The sulfur carrier subunit of molybdopterin synthase from Saccharibacter poses a problem of mixed chemistry. Its site spreads over strands and loops where aromatic and aliphatic side chains lie close to charged and polar ones, so a binder has to cover the greasy parts without leaving polar groups stranded.

Target sequence: MMRITLEYFAQLRDLAGCTREERDIDAISLGTLYEQVRRDYQFPLERDQLRVAVNDAFASWDEAPHEGDMVVFIPPVTGG

The starting binder, an antibody Fv: VH: EVQLQQSGAELVKPGASVKLSCTASGFTFTFSFIHWVKQRPEQGLEWIGRILVDYGDAKYDPKFQGKATITADTSSNTAYLQLSSLTSEDTAVYYCARVDEEEYWGQGTTLTVSS VL: DIVLTQSQKFMSTSVGDRVSVTCKASQNVARHLAWYQQKPGQSPKALIYSASSRYSGVPDRFTGSGSGTDFTLTISNVQSEDLAEYFCQQNLGNTRTFGGGTKLEIK

Co-folded model of the target and the binder:
């Protein structure tokens, strides 16, 4: 188990009901993490419709987070 | 190819403000983290902060809170660093960098604060 | 604040040698440690991310190692173009700090 911080923007923040939360997760990919979170909050966006960032740098969905990481799912800006 | 072109050298007086620019070319700069870094010869590199461009979401190292303001203009593909209440301690080279799976650095802007 | 200490400010070596640049973090940063090279008159260039992963185009003679608080950049078979200052950087969470730098001279 590792502890990470998740940060949400725009529609994802609204759907999650928070800007930021902490989770304890197993050693999984960012893609697998997103699918778990997507299911929890019923996010409508698929991975190819947004990007993931770790510690203020964009990352690949195939990477895994580590203890203390800040993971941010970044949807497109509405209207663009 | 992505390039970051920074504005030219500045000579300013203590107490003034300055706004440095960093323009992306070769592609639009949506979904970018633009970071700013200060370098002085004897003090090395200092991270100032970064902006998530599309959301205008800026974060700063506590040392630069109140000193630095980072903004971006997506219509011109330009990020800005504004420094206020300038002192001799602000004399430095300032770099912008786009941080992604790869890193792109601008060429740096020399700021000289002199009476 | 996470402070990174590069205890060697200045190192001198010869072509073909192996050198190690060290970086100590004031607290555990796991593997969130990068290495940068800055040649005279140039912008910094990223060499290593996540403690040990090389960026594209970085020669394999540059090796990063360590985790937690103690990190090393090893340059094997040093070349004359490796004349530069080397900085470590931590990027845990949403903060970033740099080490003070290590200047490597060759000859």
């Amino acid at each position: 188990m590792m502890r990470i911080t998740l940060e949400y923007f725009a529609q994802l923040r609204d759907l999650a009901g928070c800007t930021r939360e902490e989770r304890d997760i197993d050693a999984i990919s960012l893609g697998t993490l997103y699918e778990q979170v997507r299911r929890d909050y019923q996010f409508p966006l698929e991975r190819d419709q947004l990007r993931v960032a770790v510690n203020d740098a964009f990352a690949s969905w195939d990477e895994a987070p580590h203890e203390g990481d800040m993971v941010v799912f970044i949807p497109p800006v509405t209207g663009g | 190819e992505v390039q970051l072109q920074q504005s030219g050298a500045e000579l300013v007086k203590p107490g003034a403000s300055v706004k440095l620019s960093c323009t992306a070319s070769g592609f639009t700069f949506t979904f970018s983290f633009i970071h700013w870094v200060k370098q002085r010869p004897e003090q090395g590199l200092e991270w100032i902060g970064r902006i998530l461009v599309d959301y205008g979401d800026a974060k700063y190292d506590p040392k630069f809170q109140g000193k630095a303001t980072i903004t971006a203009d997506t219509s011109s593909n330009t990020a800005y660093l504004q420094l206020s209440s300038l002192t001799s301690e602000d004399t430095a080279v300032y770099y912008c960098a786009r941080v992604d799976e790869e890193e792109y650095w601008g060429q740096g802007t020399t700021l000289t604060v002199s009476s | 604040d996470i402070v990174l200490t590069q205890s060697q400010k200045f190192m001198s070596t010869s072509v073909g040698d192996r050198v190690s640049v060290t970086c100590k973090a004031s607290q555990n940063v796991a593997r969130h440690l990068a290495w940068y090279q800055q040649k005279p008159g140039q912008s910094p260039k990223a060499l290593i991310y996540s403690a040990s992963s090389r960026y594209s185009g970085v020669p394999d003679r540059f090796t990063g190692s360590g985790s937690g608080t103690d990190f090393t950049l090893t340059i094997s078979n040093v070349q004359s173009e490796d004349l530069a200052e080397y900085f470590c950087q931590q990027n845990l969470g949403n903060t970033r700090t740099f080490g003070g730098g290590t200047k490597l001279e060759i000859k």

All structures and binding effects here are inferred by computation, and none has been observed. Residues are numbered sequentially along each chain, not by an antibody scheme, and the binder's are marked heavy or light.

## Variant 1

The edits are heavy Phe33→Arg/Asp57→Leu. Heavy Phe33, in CDR-H1, lies against target Ala53, Asp56, Phe58 and Ile74. Heavy Asp57, in CDR-H2, touches target Phe9 and sits near the like charge of target Glu7.

Were the binder to take on this pair, the predicted result would be a large loss of binding. No reliable pose emerges. Placing a charge on a mostly nonpolar patch is a plausible cause, though the leucine may contribute.

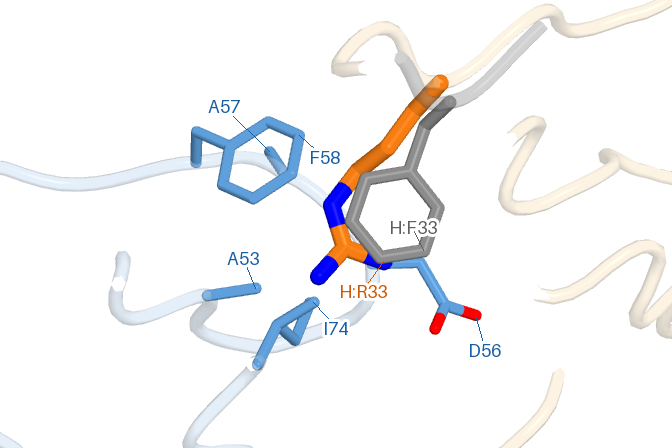
Heavy Phe33→Arg laid onto the earlier pose, with the old side chain gray, the new one orange, and target residues including Ala53, Phe58 and Ile74 blue. In every panel, a dashed line is a polar contact in that particular model; the text goes by what most predictions agree on, which may be fewer bonds.

## Variant 2

Heavy Tyr55→Gly/Val99→Asp comes with light Gly93→Leu. The tyrosine covers target Phe9, Ala10 and Val77 and hydrogen-bonds to the backbone of target Pro75. The valine touches target Ala57, and the glycine's backbone bonds to target Asn55.

With these edits, affinity will probably fall sharply. The complex cannot be modelled with confidence. Removing the ring likely leaves a hydrophobic patch uncovered, but all three edits disturb contacting positions.

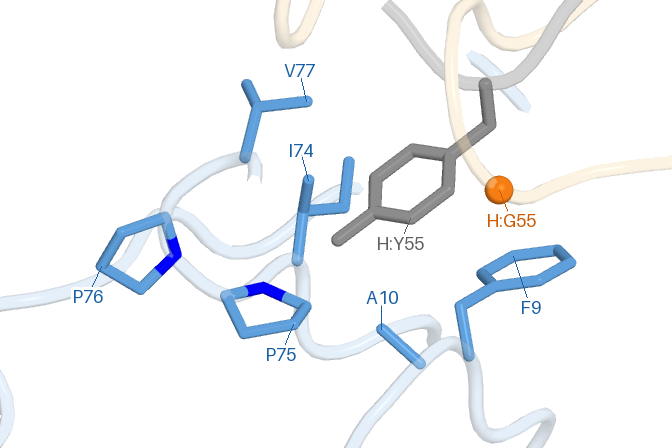
Heavy Tyr55→Gly with target Phe9, Ala10, Pro75 and Val77.

## Variant 3

This variant pairs heavy Glu101→Met with light Arg96→Gly. The glutamate only grazes target Phe58, Ala59 and Ser60, while the arginine hydrogen-bonds to the backbone of target Asn55.

The computed verdict on binding is unfavorable. The methionine reaches target Ala59, but the glycine makes no lasting contact. Light Asn91 and Gly93 also lose their bonds to target Asn55, and light Asn94 leaves target Met70, suggesting that the arginine helps position CDR-L3.

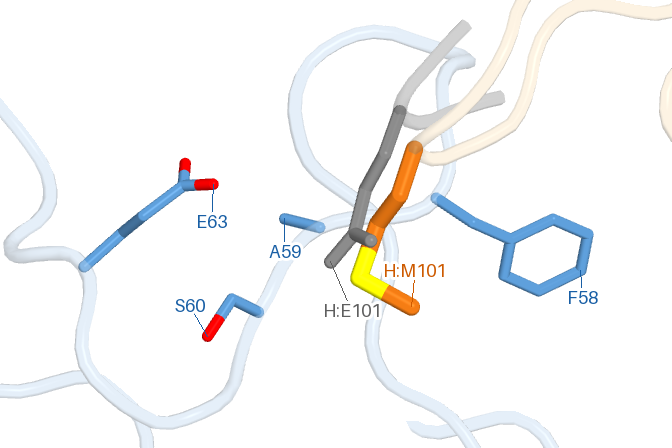
Heavy Glu101→Met with target Phe58, Ala59 and Ser60.

## Variant 4

Heavy Asp57→Tyr and light Gly93→Leu replace the acid that lies by target Phe9 and Glu7 and the glycine that bonds to target Asn55.

Compared with the best design so far, the pair produces looser predicted binding. The tyrosine still touches target Phe9, the leucine meets target Met70, and light His32 gains contacts with target Glu67 and Asp69. However, heavy Tyr55 comes off target Phe9, and light positions 91 and 93 no longer bond to target Asn55. These losses may outweigh the relief of charge repulsion.

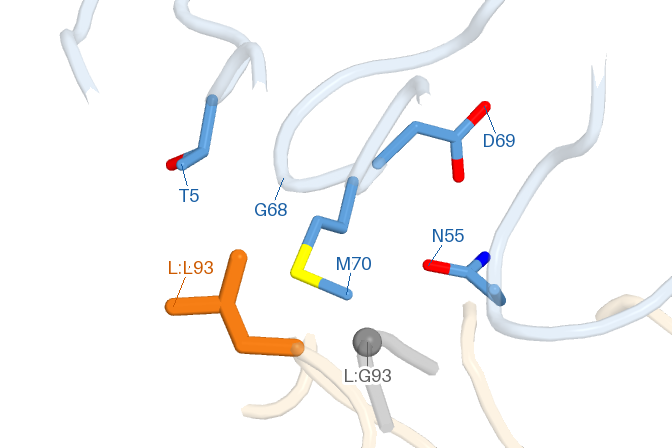
Light Gly93→Leu with target Asn55, Asp69 and Met70.

## Variant 5

Heavy Leu52→Thr/Asp54→Ser/Tyr55→Ser all fall in CDR-H2. The leucine rests on target Phe9 and Ile74, the aspartate on target Val77, and the tyrosine on target Phe9, Ala10 and Val77.

Were the binder to adopt them, a large loss of binding would be expected. No dependable pose is found. Short hydroxyl-bearing side chains probably cannot cover this nonpolar surface.

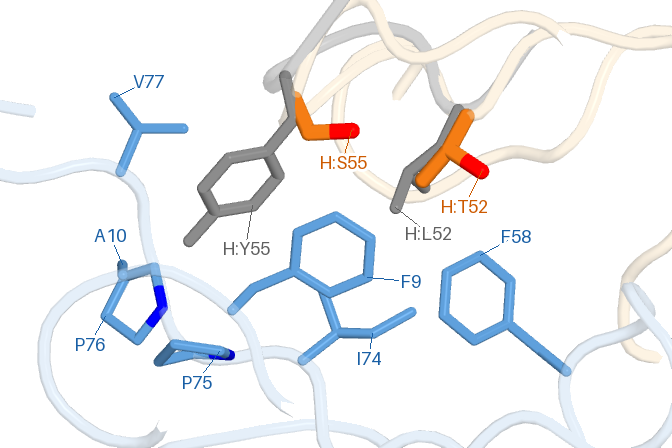
Heavy Tyr55→Ser and Leu52→Thr laid onto the earlier pose, with target Phe9, Ala10, Ile74 and Val77.

## Variant 6

Heavy Phe33→Lys/Tyr55→Asn exchanges the ring over target Ala53, Phe58 and Ile74 and the ring over target Phe9, Ala10 and Val77.

In that event, affinity is predicted to drop steeply. The binder's placement is again uncertain. As in variants 1, 2 and 5, the likely cost is lost hydrophobic cover, which cannot be apportioned between the edits.

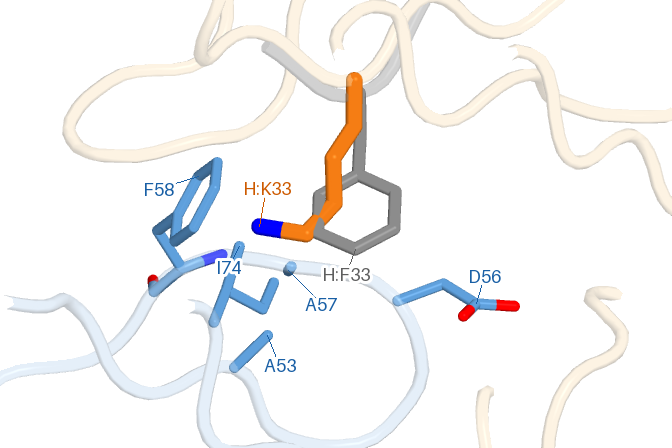
Heavy Phe33→Lys laid onto the earlier pose, with target Ala53, Asp56, Phe58 and Ile74.

## Variant 7

Heavy Phe31→Trp accompanies light Asn91→Gln. The phenylalanine contacts target Arg51, Phe58, Ile74, Pro75 and Pro76, and the asparagine bonds through its backbone to target Asn55.

For this pair, the modelled binding verdict is about neutral, and the starting design stays in place. The tryptophan keeps only target Arg51, and the glutamine just brushes target Asn55. The contacts do not explain why so little changes.

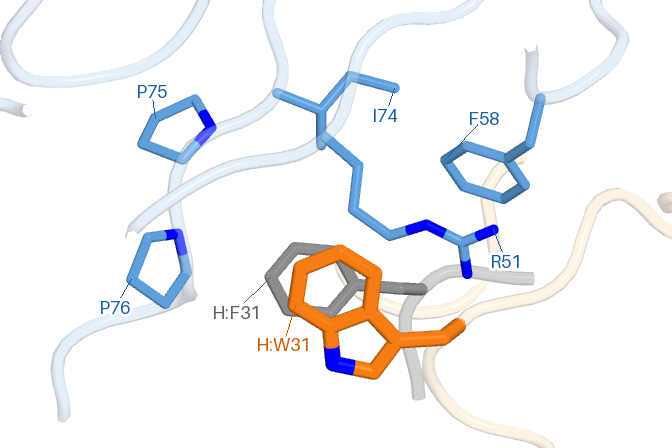
Heavy Phe31→Trp with target Arg51, Phe58, Ile74 and Pro76.

## Variant 8

Heavy Leu52→Ala shortens the side chain on target Phe9 and Ile74, and light Leu92→Phe enlarges the one on target Gly68.

Against the best design so far, they produce far looser computed binding, with no trustworthy pose. Alanine may leave a cavity, the new ring may crowd the target's loop, or both.

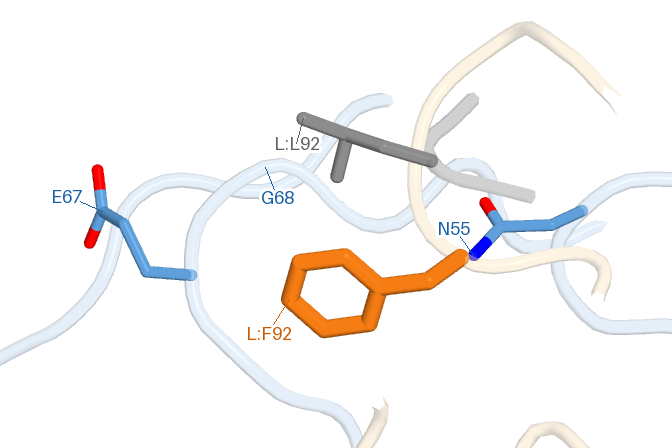
Light Leu92→Phe with target Asn55, Glu67 and Gly68.

## Variant 9

Heavy Tyr55→Phe joins light His32→Tyr/Leu92→Gly. The tyrosine's hydrogen bond goes to the backbone of target Pro75, the histidine's to target Asp69, and the leucine touches target Gly68.

Were the binder to take on all three, the predicted result would be improved binding, and this becomes the best design so far. Heavy Phe55 covers target Phe9, Ala10, Pro75 and Val77, so the hydroxyl looks dispensable. Light Tyr32 both packs against and hydrogen-bonds to target His66 and Asp69, and light Ala30 reaches target His66. Light Gly92 grazes target Asn55. Heavy Lys59 switches its salt bridge from target Glu7 to Asp56, while heavy His35 loses its bond to that aspartate's backbone. Fuller contact with the target's His66 loop is a likely benefit, although no edit is tested alone.

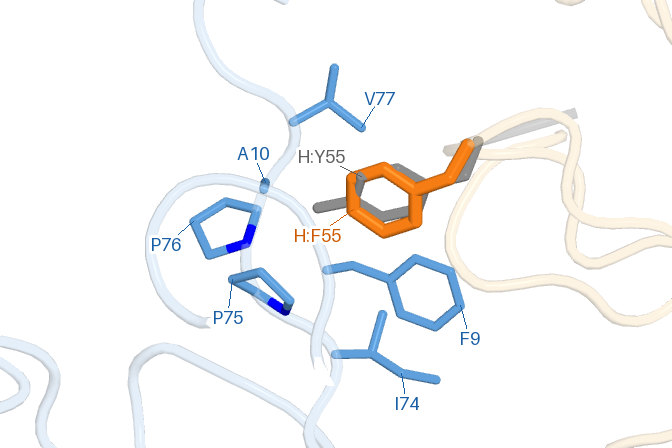
Heavy Tyr55→Phe with target Phe9, Ala10, Pro75 and Val77.

## Variant 10

Light Arg31→Asn/Asn94→Thr alters residues in CDR-L1 and CDR-L3 that have no persistent target contact at this stage.

With these edits, affinity will probably increase, and both are carried forward. The asparagine skims target His66 and the threonine makes no stable contact. Elsewhere, light Tyr32 adds target Val54, and heavy Lys59 regains its salt bridge with target Glu7 while nearing the like charge of target Arg20. The benefit may be indirect, arising from how the loops settle.

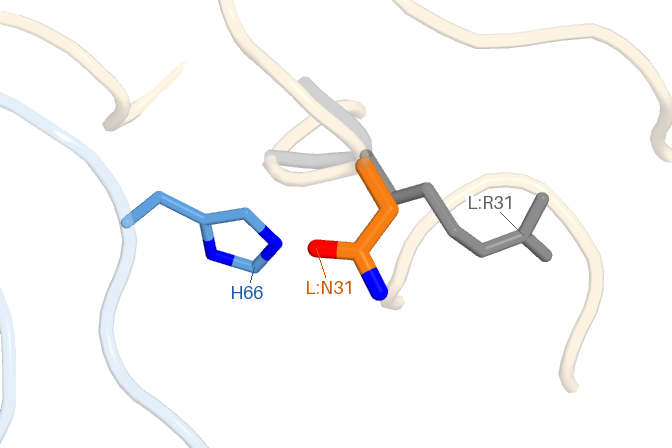
Light Arg31→Asn with target His66.

## Variant 11

Heavy Asp100→Ile is combined with light Tyr32→Leu. The aspartate, in CDR-H3, forms a salt bridge with target Arg51 and touches target Phe58. The tyrosine lies against target Val54, His66 and Asp69, hydrogen-bonding to the histidine and aspartate.

Here the predicted verdict is strongly unfavorable, and no convincing pose results. Neither aliphatic side chain can supply the polar interactions it replaces, which probably accounts for the loss.

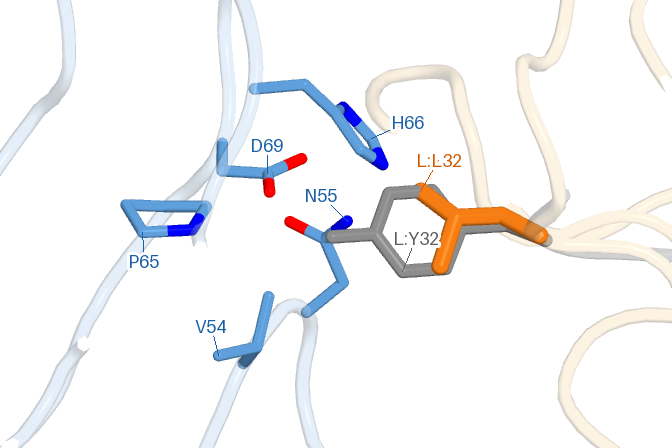
Light Tyr32→Leu with target Val54, His66 and Asp69.

## Variant 12

The edits are heavy Phe31→Glu and light Asn91→Ser. The ring currently contacts target Arg51, Ile74, Pro75 and Pro76, and the asparagine's backbone bonds to target Asn55.

Relative to the best design so far, they produce much looser modelled binding. The serine keeps the backbone bond, but the glutamate hardly reaches target Arg51 or Phe58 and forms no salt bridge. Despite some new contacts, including heavy Phe33 with target Ala57, heavy Lys59 loses target Glu7 and light Arg96 loses its bond to the backbone of target Asp56. Since tryptophan also shed contacts at heavy position 31 with little effect, a charge beside this nonpolar patch is the likelier problem.

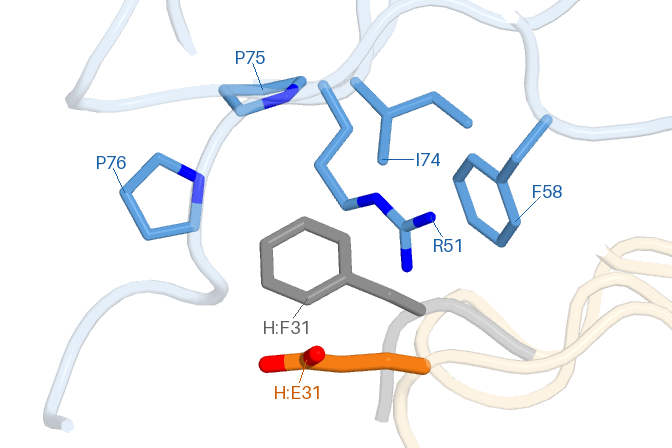
Heavy Phe31→Glu with target Arg51, Phe58, Ile74 and Pro76.

## Variant 13

Heavy Phe33→Leu and light Arg96→Ile replace the ring on target Ala53, Asp56, Phe58 and Ile74 and the arginine bonded to the backbone of target Asp56.

Were the binder to accept both, a loss of binding would be expected. The leucine retains target Asp56 and Phe58 but misses Ala53 and Ile74, and the isoleucine scarcely meets target Asp56. Heavy His35 and light Asn91 gain hydrogen bonds, while the salt bridge to target Glu7 goes. Heavy position 33 may need a ring's breadth as well as hydrophobicity, though losing the arginine could also be responsible.

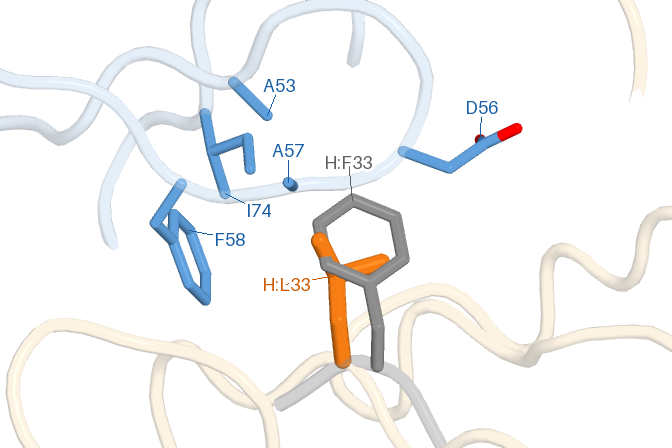
Heavy Phe33→Leu with target Ala53, Asp56, Phe58 and Ile74.

## Variant 14

Heavy Leu52→Ile/Phe55→Trp comes with light Arg96→Met. The leucine spans target Phe9 and Ile74, the phenylalanine covers target Phe9, Ala10, Pro75 and Val77, and the arginine bonds to the backbone of target Asp56.

With this set, affinity is predicted to decrease greatly. The isoleucine keeps only target Phe9, and the tryptophan trades target Val77 for Ile74. The methionine touches target Asp56 without a hydrogen bond, and the salt bridge to target Glu7 disappears. The patch may be sensitive to shape, but these shifts only partly explain so large a change.

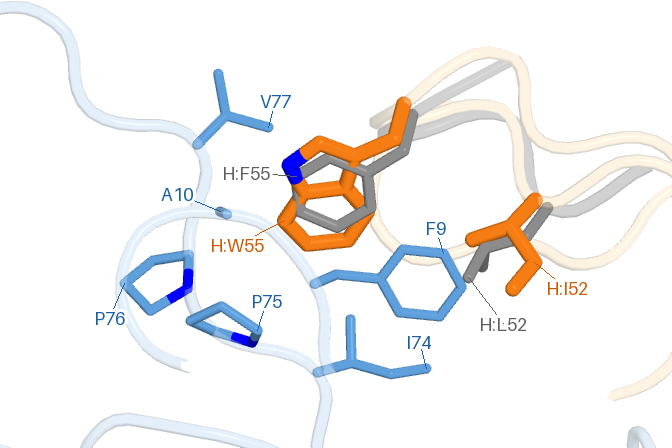
Heavy Phe55→Trp and Leu52→Ile with target Phe9, Ala10, Ile74 and Val77.

## Variant 15

In light Ala30→His/Gly93→Thr, the outgoing alanine touches target His66, while the glycine has by now no steady contact.

The computed binding verdict is favorable, making this the best design so far. The histidine stays against target His66 and the threonine lightly touches target Asn55. Light Gly92 gains a backbone bond to target Asn55, and light Thr94 settles onto target Asn55 and Asp56. A closer fit of CDR-L3 may explain the gain, even though heavy Lys59 and light Arg96 both let go of target Asp56.

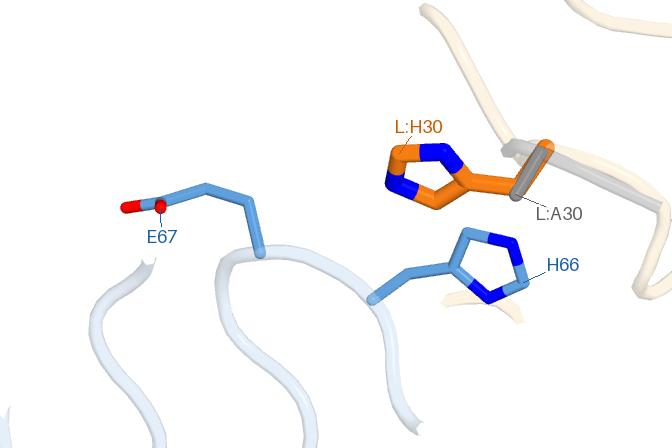
Light Ala30→His with target His66 and Glu67.

## Variant 16

Light Val29→Ile/Asn91→Ser changes a valine with no regular target contact and the asparagine whose backbone bonds to target Asn55.

Compared with the best design so far, the pair produces roughly equivalent predicted binding and is not kept. The isoleucine also stays clear of the target, and the serine preserves the bond, as a backbone interaction allows. Heavy Lys59 regains target Asp56 and light Arg96 bonds to the backbone of target Asn55, while light Tyr32 leaves target Val54. Serine's tolerance here points further toward the glutamate as the problem in variant 12.

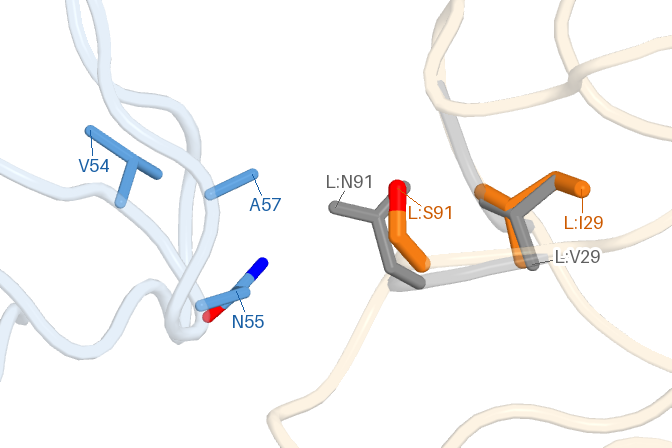
Light Asn91→Ser and Val29→Ile with target Val54, Asn55 and Ala57.

## Variant 17

The edits are heavy Phe31→Ile/Asp54→Gln/Glu101→Val. The ring contacts target Arg51, Ile74, Pro75 and Pro76, the aspartate touches target Val77, and the glutamate has no lasting contact.

Were the binder to take them on, the predicted result would be little change in binding, so they are not retained. The isoleucine only skims target Arg51 and Phe58, and the valine stays off the target. The glutamine keeps target Val77 and bonds to the backbone of target Pro75, though heavy Phe55 slips off that valine. The new bond may offset lost packing, or the packing at heavy position 31 may matter little.

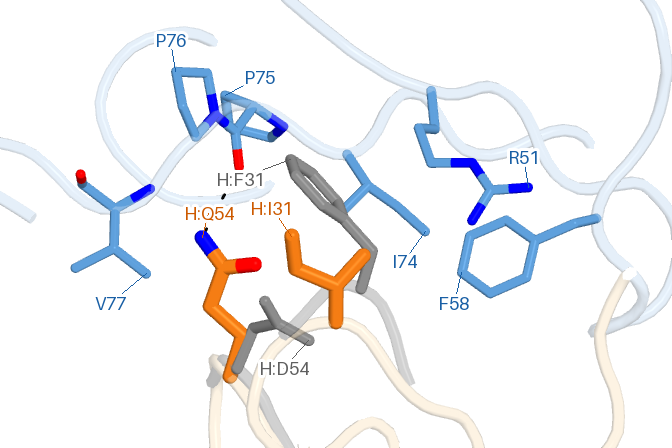
Heavy Phe31→Ile and Asp54→Gln with target Arg51, Ile74, Pro75 and Val77.

## What the target wants

The overall best is variant 15, which carries heavy Tyr55→Phe and light Ala30→His/Arg31→Asn/His32→Tyr/Leu92→Gly/Gly93→Thr/Asn94→Thr. It is predicted to bind far better than the start, with a confidently modelled interface.

Final sequence: VH: EVQLQQSGAELVKPGASVKLSCTASGFTFTFSFIHWVKQRPEQGLEWIGRILVDFGDAKYDPKFQGKATITADTSSNTAYLQLSSLTSEDTAVYYCARVDEEEYWGQGTTLTVSS VL: DIVLTQSQKFMSTSVGDRVSVTCKASQNVHNYLAWYQQKPGQSPKALIYSASSRYSGVPDRFTGSGSGTDFTLTISNVQSEDLAEYFCQQNGTTTRTFGGGTKLEIK

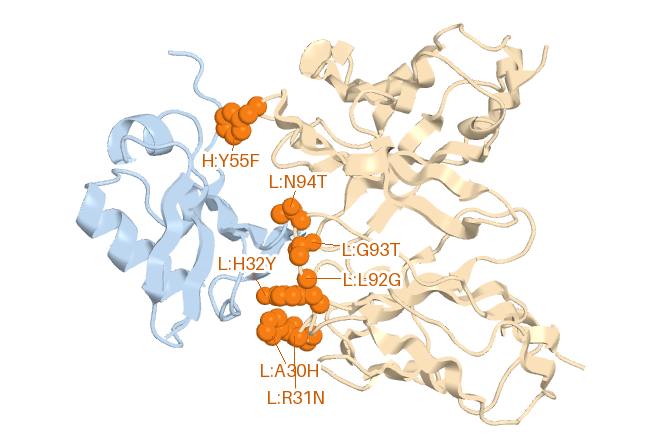
The final complex, with the target pale blue, the binder pale orange, and side chains that differ from the start as orange spheres.

Because edits always come in groups, preferences at single positions are inferences. The predictions favor well-fitted hydrophobic cover from the heavy chain: Phe33 over target Ala53, Phe58 and Ile74, Leu52 between target Phe9 and Ile74, and Phe or Tyr at 55 over target Phe9, Ala10 and Val77. Heavy position 31 is more permissive, accepting Phe, Trp or Ile. Around this core, the best design keeps salt bridges from heavy Asp100, Arg50 and Lys59 to target Arg51, Asp56 and Glu7, respectively.

On the light chain, the predictions favor Tyr32, which offers target His66 and Asp69 both a ring and a hydrogen-bonding group, with His30 alongside. They also favor a compact Gly92, Thr93 and Thr94, with the backbone at light positions 91 and 92 bonding to target Asn55.

The predictions argue against charges at heavy 31 or 33, small or polar replacements at heavy 52 or 55, and aliphatic substitutes for heavy Asp100 and light Tyr32. Extra bulk at heavy 55 or light 92, and leucine at light 93, appear only in variants predicted to bind less well. The same holds for every replacement of light Arg96, so it is best kept, even though it makes no steady contact in the final model.